# Fitting a minibinder to a bacterial phage-related protein

How do you cover a surface where greasy side chains lie right beside charged ones? That is the problem posed by this site on a bacterial phage-related protein. It offers an exposed strand edge and a helix studded with hydrophobic residues, with arginines and glutamates close by. Burying the first kind of residue risks stripping water from the second.

Here is the target: MNAKIDEELMALPEDMRARFSRIAFLIEEMSLERIREPHVKHLYGSLWEIRMTSRTGIGRALYVVTAEKNVVVVRAFVKKTRKTPRHEIGLALERAKEVLR

And here is the starting minibinder, 92 residues long: MFTIRRNKGKMTPEAAAEFIFDLRDAYNEYYPQYRRVVAAKAAGAAGADGDDDEEDEYYLRDELRSLRFMARILRRALRKDGLEELIPLLRL

Here is the predicted structure of the unmutated complex.
Amino acid sequence: MNAKIDEELMALPEDMRARFSRIAFLIEEMSLERIREPHVKHLYGSLWEIRMTSRTGIGRALYVVTAEKNVVVVRAFVKKTRKTPRHEIGLALERAKEVLR
Amino acid sequence: MFTIRRNKGKMTPEAAAEFIFDLRDAYNEYYPQYRRVVAAKAAGAAGADGDDDEEDEYYLRDELRSLRFMARILRRALRKDGLEELIPLLRL
Repeated sequence: MNAKIDEELMALPEDMRARFSRIAFLIEEMSLERIREPHVKHLYGSLWEIRMTSRTGIGRALYVVTAEKNVVVVRAFVKKTRKTPRHEIGLALERAKEVLR
Repeated sequence: MFTIRRNKGKMTPEAAAEFIFDLRDAYNEYYPQYRRVVAAKAAGAAGADGDDDEEDEYYLRDELRSLRFMARILRRALRKDGLEELIPLLRL
């Protein structure tokens, strides 16, 4: 069941995955406080988003930060609008419940 | 579930080089596109895609700024990890 996020990430266009990988590298090597807009944005409660805008579309990866300060990506998708839809936030928060115990 | 774990070790020369070249490749891909869009806009081109030029310029400018920002961060990490000899490769 946890393979859904891997499938979602692999379904992104290559340029979006490249931007995701660059941001992931920065998260691994640096303090999370140094990474902010335009690369990441707070959405609601514990939920954050990684922005993967490209010429082919608008990509988002939604994540939460655990007590151990690891970043867990819980949803990735391509959308047509600027704002992250409410249903995507709801789904991401539902998936995050298993992580944020 | 996809977890990004915080790395407490030193960056390897191979990982650093891969990231440097990825940034350079991306910059070399987007910079000519940005210059073309800006040049077309300045020439007052009567193209059919006039509304799209403003969105393309914004997107390309944002990508180039992001890549330059990542390069600044990488330069600091290279110094911290004793890989200063790679810094000249990081020219954006």

The binder lays a short N-terminal strand against the target's strand and rests two helices on the neighboring surface. Nothing here has been made or assayed, so all structures and binding effects are computed. Each mutant is compared with the baseline, meaning the best design so far, and every swap is in the binder.

## The second helix beside the target's Arg19

We begin with Glu63Asp, which is predicted to bind worse. The original glutamate forms a salt bridge with the target's Arg19. Aspartate keeps the charge on a shorter arm, but the mutant cannot be placed reliably on the target, so its contacts offer no explanation. The baseline stays.

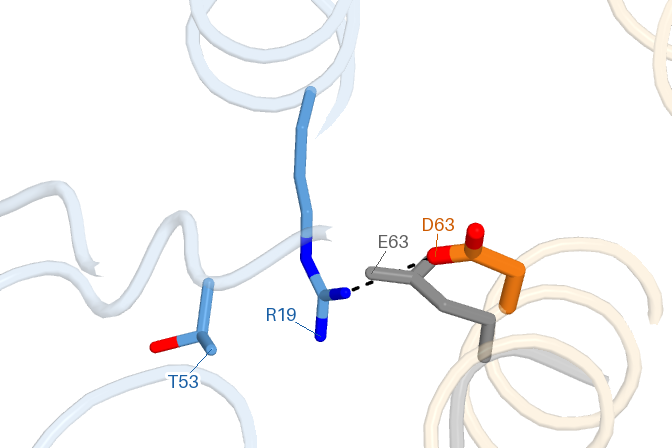
Glu63Asp near the target's Arg19 and Thr53, with the old side chain in gray, the new one in orange and target residues in blue. Dashes in these pictures mark polar contacts in a single prediction; the text goes by what most predictions agree on, which may be fewer bonds.

At the same position, Glu63Asn scores far above the baseline and replaces it. Asparagine gives up the Arg19 salt bridge and hydrogen-bonds to the target's Thr53. The binder's Asp62 also gains a hydrogen bond to Thr53, and its Tyr59 gains one to the target's Asp15. Since asparagine and aspartate are nearly the same size, we can infer that this spot prefers a neutral amide, able to donate hydrogen bonds, to another acid beside Asp62.

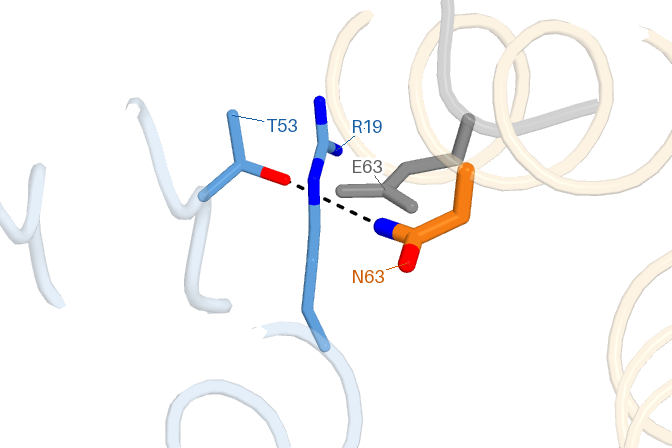
Glu63Asn with the target's Arg19 and Thr53.

## The N-terminus and the target's helical face

Next comes Met1Gln/Lys80Arg, a predicted gain and our new baseline. Gln1 still rests on the target's Val72 but loses methionine's contact with Val99. Where Lys80 had no lasting partner, Arg80 hydrogen-bonds to the backbone of the target's Glu29, and the binder's Arg6 picks up the backbone of Glu28. Arginine's broad, donor-rich tip suits backbone carbonyls, though we cannot divide the credit between the swaps.

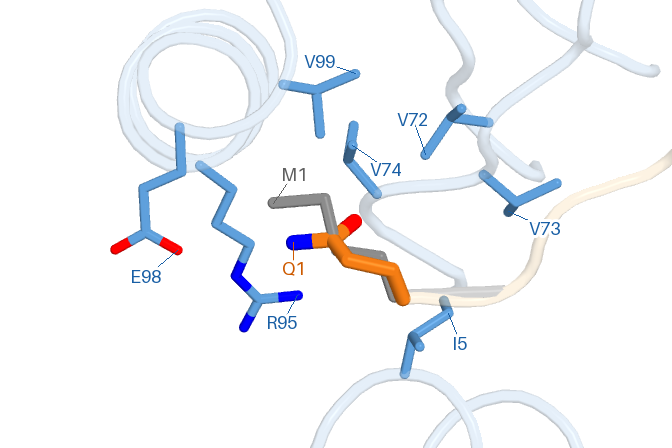
Met1Gln among target residues including Ile5, Val72 and Val99.

Ala15Arg/Phe69Val is predicted to bind better, and both swaps carry forward. Ala15 simply touched the target's Phe25. Arg15 keeps that contact and adds salt bridges to Glu28 and Glu29, a natural job for a hydrocarbon stalk with a charged tip. Meanwhile, Val69 meets the target's Pro38 as well as His39, where phenylalanine met only His39. The binder's Met70 now reaches His39 too, although Arg6 loses its bond to Glu28. Either swap could be contributing.

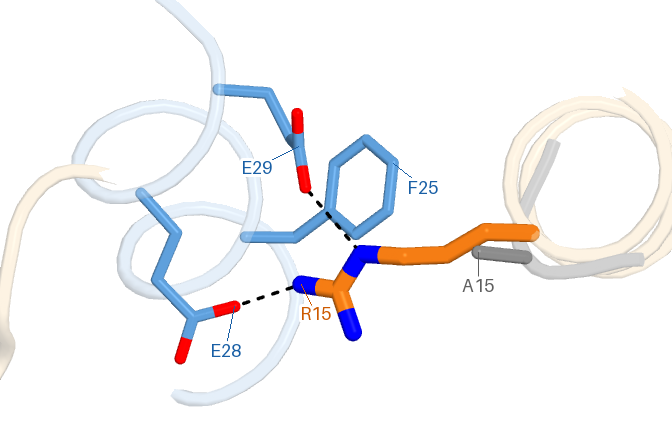
Ala15Arg with the target's Phe25, Glu28 and Glu29.

## The strand and the loop around the target's His39

With Tyr30Trp/Ser66Gly we get a large predicted loss, and keep the baseline. Position 30 is marginal to the interface either way: tyrosine grazes the target's Asp15, and tryptophan grazes Arg55. Ser66 hydrogen-bonds to the target's His39 through both backbone and side chain, and glycine retains only the backbone bond. Glycine also tends to loosen helices, which makes it a plausible culprit, but the bulky tryptophan may share the blame.

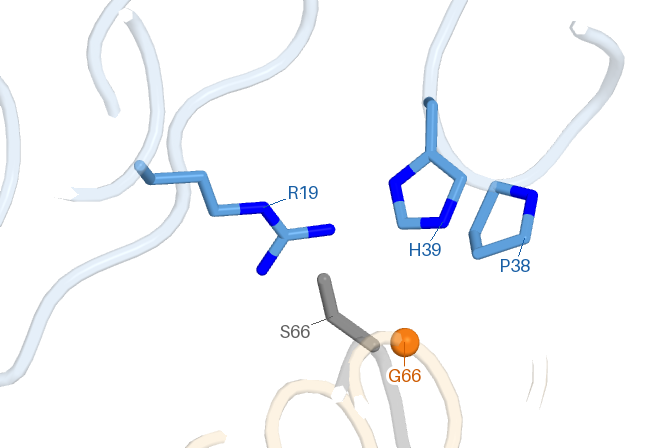
Ser66Gly near the target's Arg19, Pro38 and His39.

Phe2Pro/Val69Tyr scores below the baseline and is dropped. Phe2 nestles among the target's Ile5, Leu9, Phe20 and Val73. Proline keeps a backbone hydrogen bond to Val73 but no longer reaches Leu9 or Phe20. Tyr69 gains hydrogen bonds to the target backbone at Arg34 and Arg36, yet gives up Pro38, while the binder's Met70 loses Ile23 and His39. The new polar contacts apparently cannot pay for the lost packing.

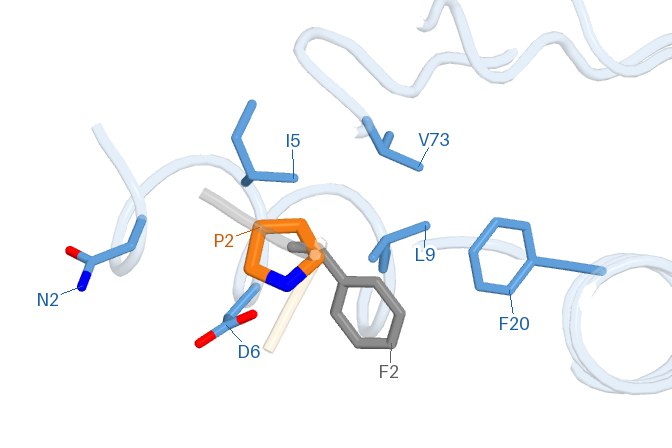
Phe2Pro with the target's Ile5, Leu9, Phe20 and Val73.

## The rim of the site

Arg6Gln/Gln33Arg scores about level with the baseline, so we do not adopt it. Gln6 preserves arginine's hydrogen bond to the backbone of the target's Met30, without packing against that residue. Position 33 loses its hydrogen bond to the target's Arg55, and the new arginine finds no stable partner. These contacts seem to count for little.

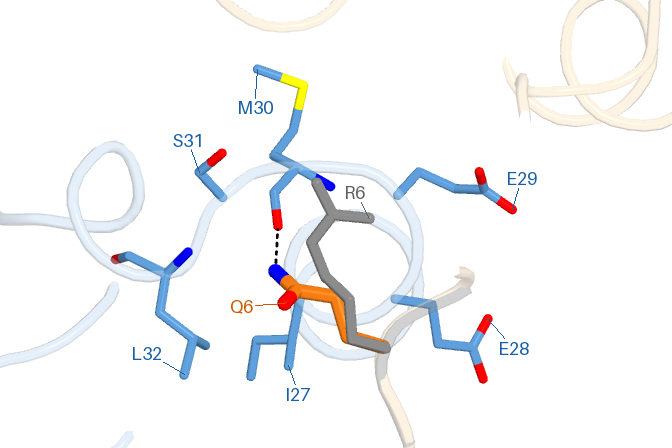
Arg6Gln beside the target's Glu28, Glu29, Met30 and Ser31.

Gln1Met/Asp56Glu brings no clear predicted change, and the baseline holds. Methionine recovers the target's Val99 but loses glutamine's contacts with Asn2. Glutamate turns a glancing approach to the target's Arg55 into a salt bridge. That pair may earn little because water already serves exposed charges well. The result also hints that position 1 was not the source of the earlier gain.

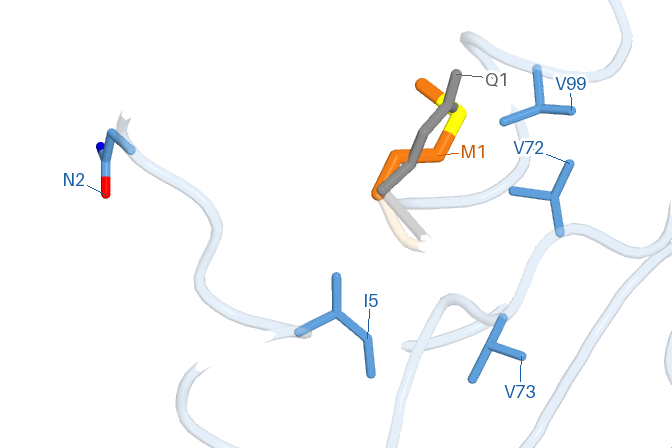
Gln1Met with the target's Asn2, Val72 and Val99.

## The binder's helices and the loop after its strand

For Met11Val/Tyr59Ala the result is a predicted loss, so neither swap stays. Valine keeps methionine's contact with the target's Glu29 but falls short of Phe25. Tyr59 lies across the target's Asp15, Thr53, Ser54 and Arg55, with a hydrogen bond to Asp15, whereas alanine touches only Ser54 and Arg55. Both swaps shrink the contact surface, and small compensations near Thr53 do not appear to be enough.

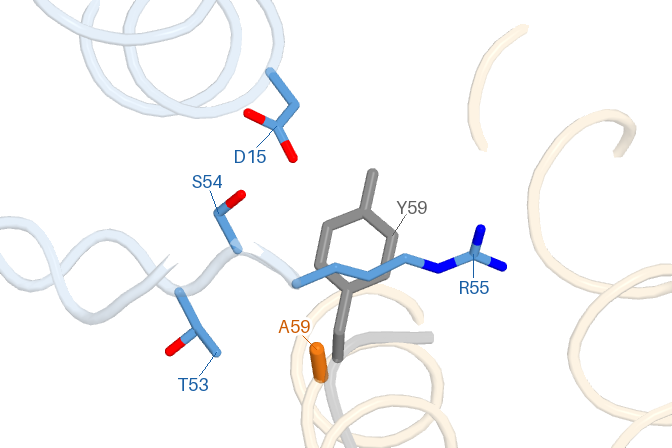
Tyr59Ala with the target's Asp15, Thr53, Ser54 and Arg55.

Phe19Tyr/Arg65Lys is predicted to bind about as well as the baseline, which we retain. Tyrosine preserves the ring's packing against the target's Arg22, Phe25 and Leu26, and adds a hydrogen bond to the Arg22 backbone. Lys65 lets go of the target's Pro38, which arginine touched. There seems to be room for a hydroxyl at position 19, with no net reward in this pairing.

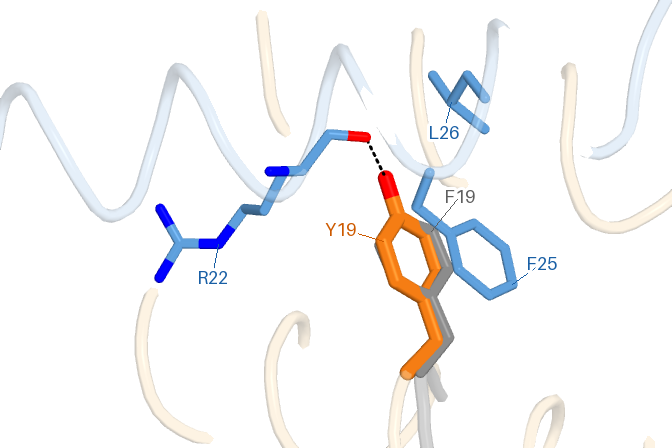
Phe19Tyr against the target's Arg22, Phe25 and Leu26.

Thr3Ile/Arg6Gln neither gains nor loses appreciably in the prediction, and is set aside. Isoleucine, branched like threonine and comfortable in a strand, keeps the target's Asn70 and adds Val72. Gln6 again holds the target's Met30 backbone without the packing, and the binder's Arg5 slips off Asn70. The small trades may simply cancel.

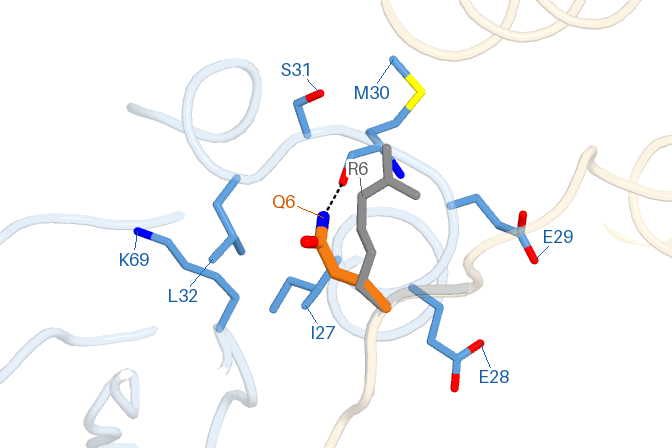
Arg6Gln near target residues including Met30, Ser31 and Lys69.

Arg5Lys/Leu67Glu is predicted to bind worse and is not kept. Lysine touches the target's Asn70 just as arginine does. Leu67, however, packs against the target's Arg22, and glutamate only brushes it, forming no salt bridge despite the opposite charge. The binder's Asn63 does gain a hydrogen bond to the target's Arg19. My inference is that position 67 needs a nonpolar partner for arginine's hydrocarbon stalk, though this pair does not isolate it.

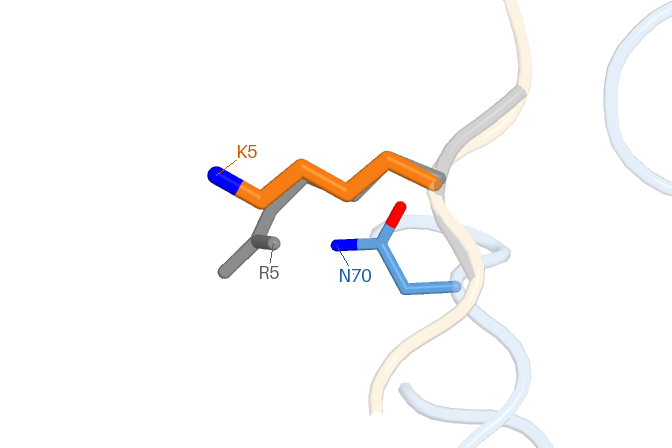
Arg5Lys beside the target's Asn70.

Met11Val/Ala77Leu comes out roughly even in the prediction, leaving the baseline in place. Val11 again loses the target's Phe25, while Leu77 adds Glu29 to alanine's contact with the target's Met30. Unless leucine is masking a cost, valine is tolerated at position 11. That points toward Tyr59Ala as the cause of the earlier loss.

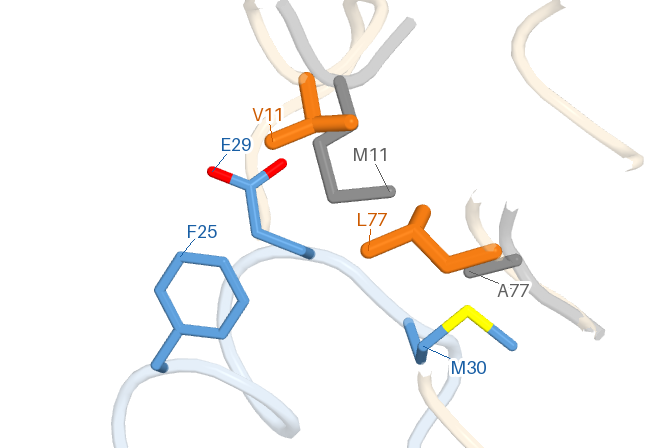
Met11Val/Ala77Leu with the target's Phe25, Glu29 and Met30.

Phe19Asp/Leu23His scores far below the baseline and is discarded. Phe19 covers the target's Arg22, Phe25 and Leu26, while Leu23 only skims Arg22. The mutant has no dependable modelled pose, so we cannot read its contacts. A charge facing that largely hydrophobic patch is probably costly, and histidine could also disturb the binder's own packing.

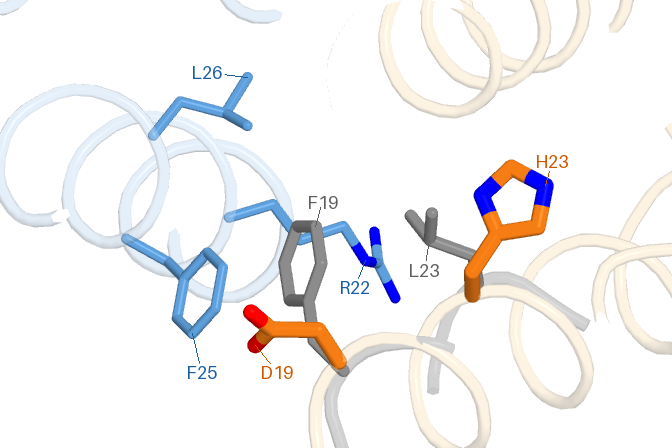
Phe19Asp/Leu23His laid onto the baseline's pose, with the target's Arg22, Phe25 and Leu26.

Arg6Gln by itself leaves predicted binding essentially unchanged, so arginine stays. The hydrogen bond to the target's Met30 backbone survives, while the packing on Met30 and the binder's Arg5 contact with Asn70 disappear. With the swap isolated, we can infer that position 6 needs neither the positive charge nor that extra packing.

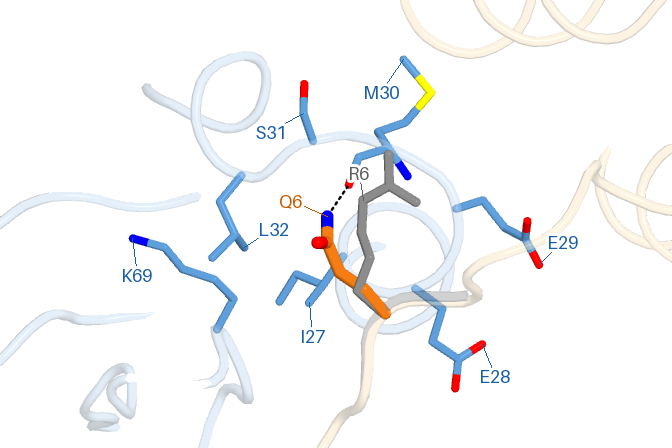
Arg6Gln with the target's Glu29, Met30, Ser31 and Leu32.

Arg15Lys/Phe19Glu gives a predicted loss and is not adopted. Lysine still touches the target's Phe25 but forms neither of arginine's salt bridges to Glu28 and Glu29. Glu19 also keeps Phe25 while losing Arg22 and Leu26. New bonds from the binder's Arg6 to the target backbone do not rescue the mutant. Both acids tried at position 19 appear in losing pairs, consistent with a preference for a ring, though neither was tried alone.

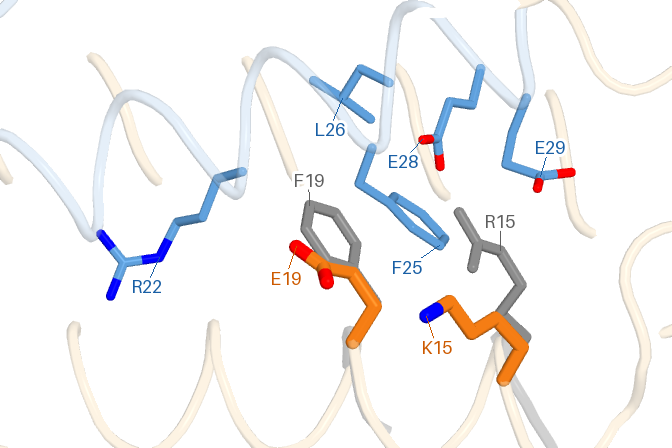
Arg15Lys/Phe19Glu with the target's Arg22, Phe25, Leu26, Glu28 and Glu29.

## What this target wants

The best design carries Met1Gln/Ala15Arg/Glu63Asn/Phe69Val/Lys80Arg. It has a confidently modelled interface and is predicted to bind far better than the start.

Its sequence is: QFTIRRNKGKMTPERAAEFIFDLRDAYNEYYPQYRRVVAAKAAGAAGADGDDDEEDEYYLRDNLRSLRVMARILRRALRRDGLEELIPLLRL

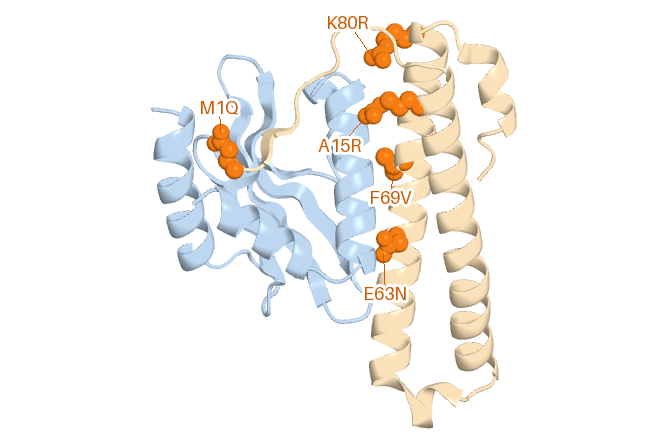
The final complex, with the target in pale blue, the binder in pale orange and side chains that differ from the start as orange spheres.

The predictions favor a paired strand whose hydrophobic residues, the binder's Phe2 and Ile4, sit against the target's helices. They favor an aromatic ring at binder position 19, with nonpolar Leu67, Met70 and Ile73 completing the cover over the target's Arg22, Leu26 and Met30. Around the target's Thr53, they favor the binder's Tyr59 and a neutral amide at 63, the clearest single-swap gain. Near the target's His39, they favor the binder's Ser66 and a compact hydrophobic residue at 69, and near Glu28 and Glu29, arginines at binder positions 15 and 80. Apart from position 63, these preferences rest on paired swaps or on contacts alone.

Binder positions 1, 3, 6 and 11 look forgiving. What the predictions discourage is an acid at 19, 63 or 67, and probably glycine at 66 or the loss of the rings at 2 and 59. A nearby arginine on this target is not reason enough to offer it a negative charge.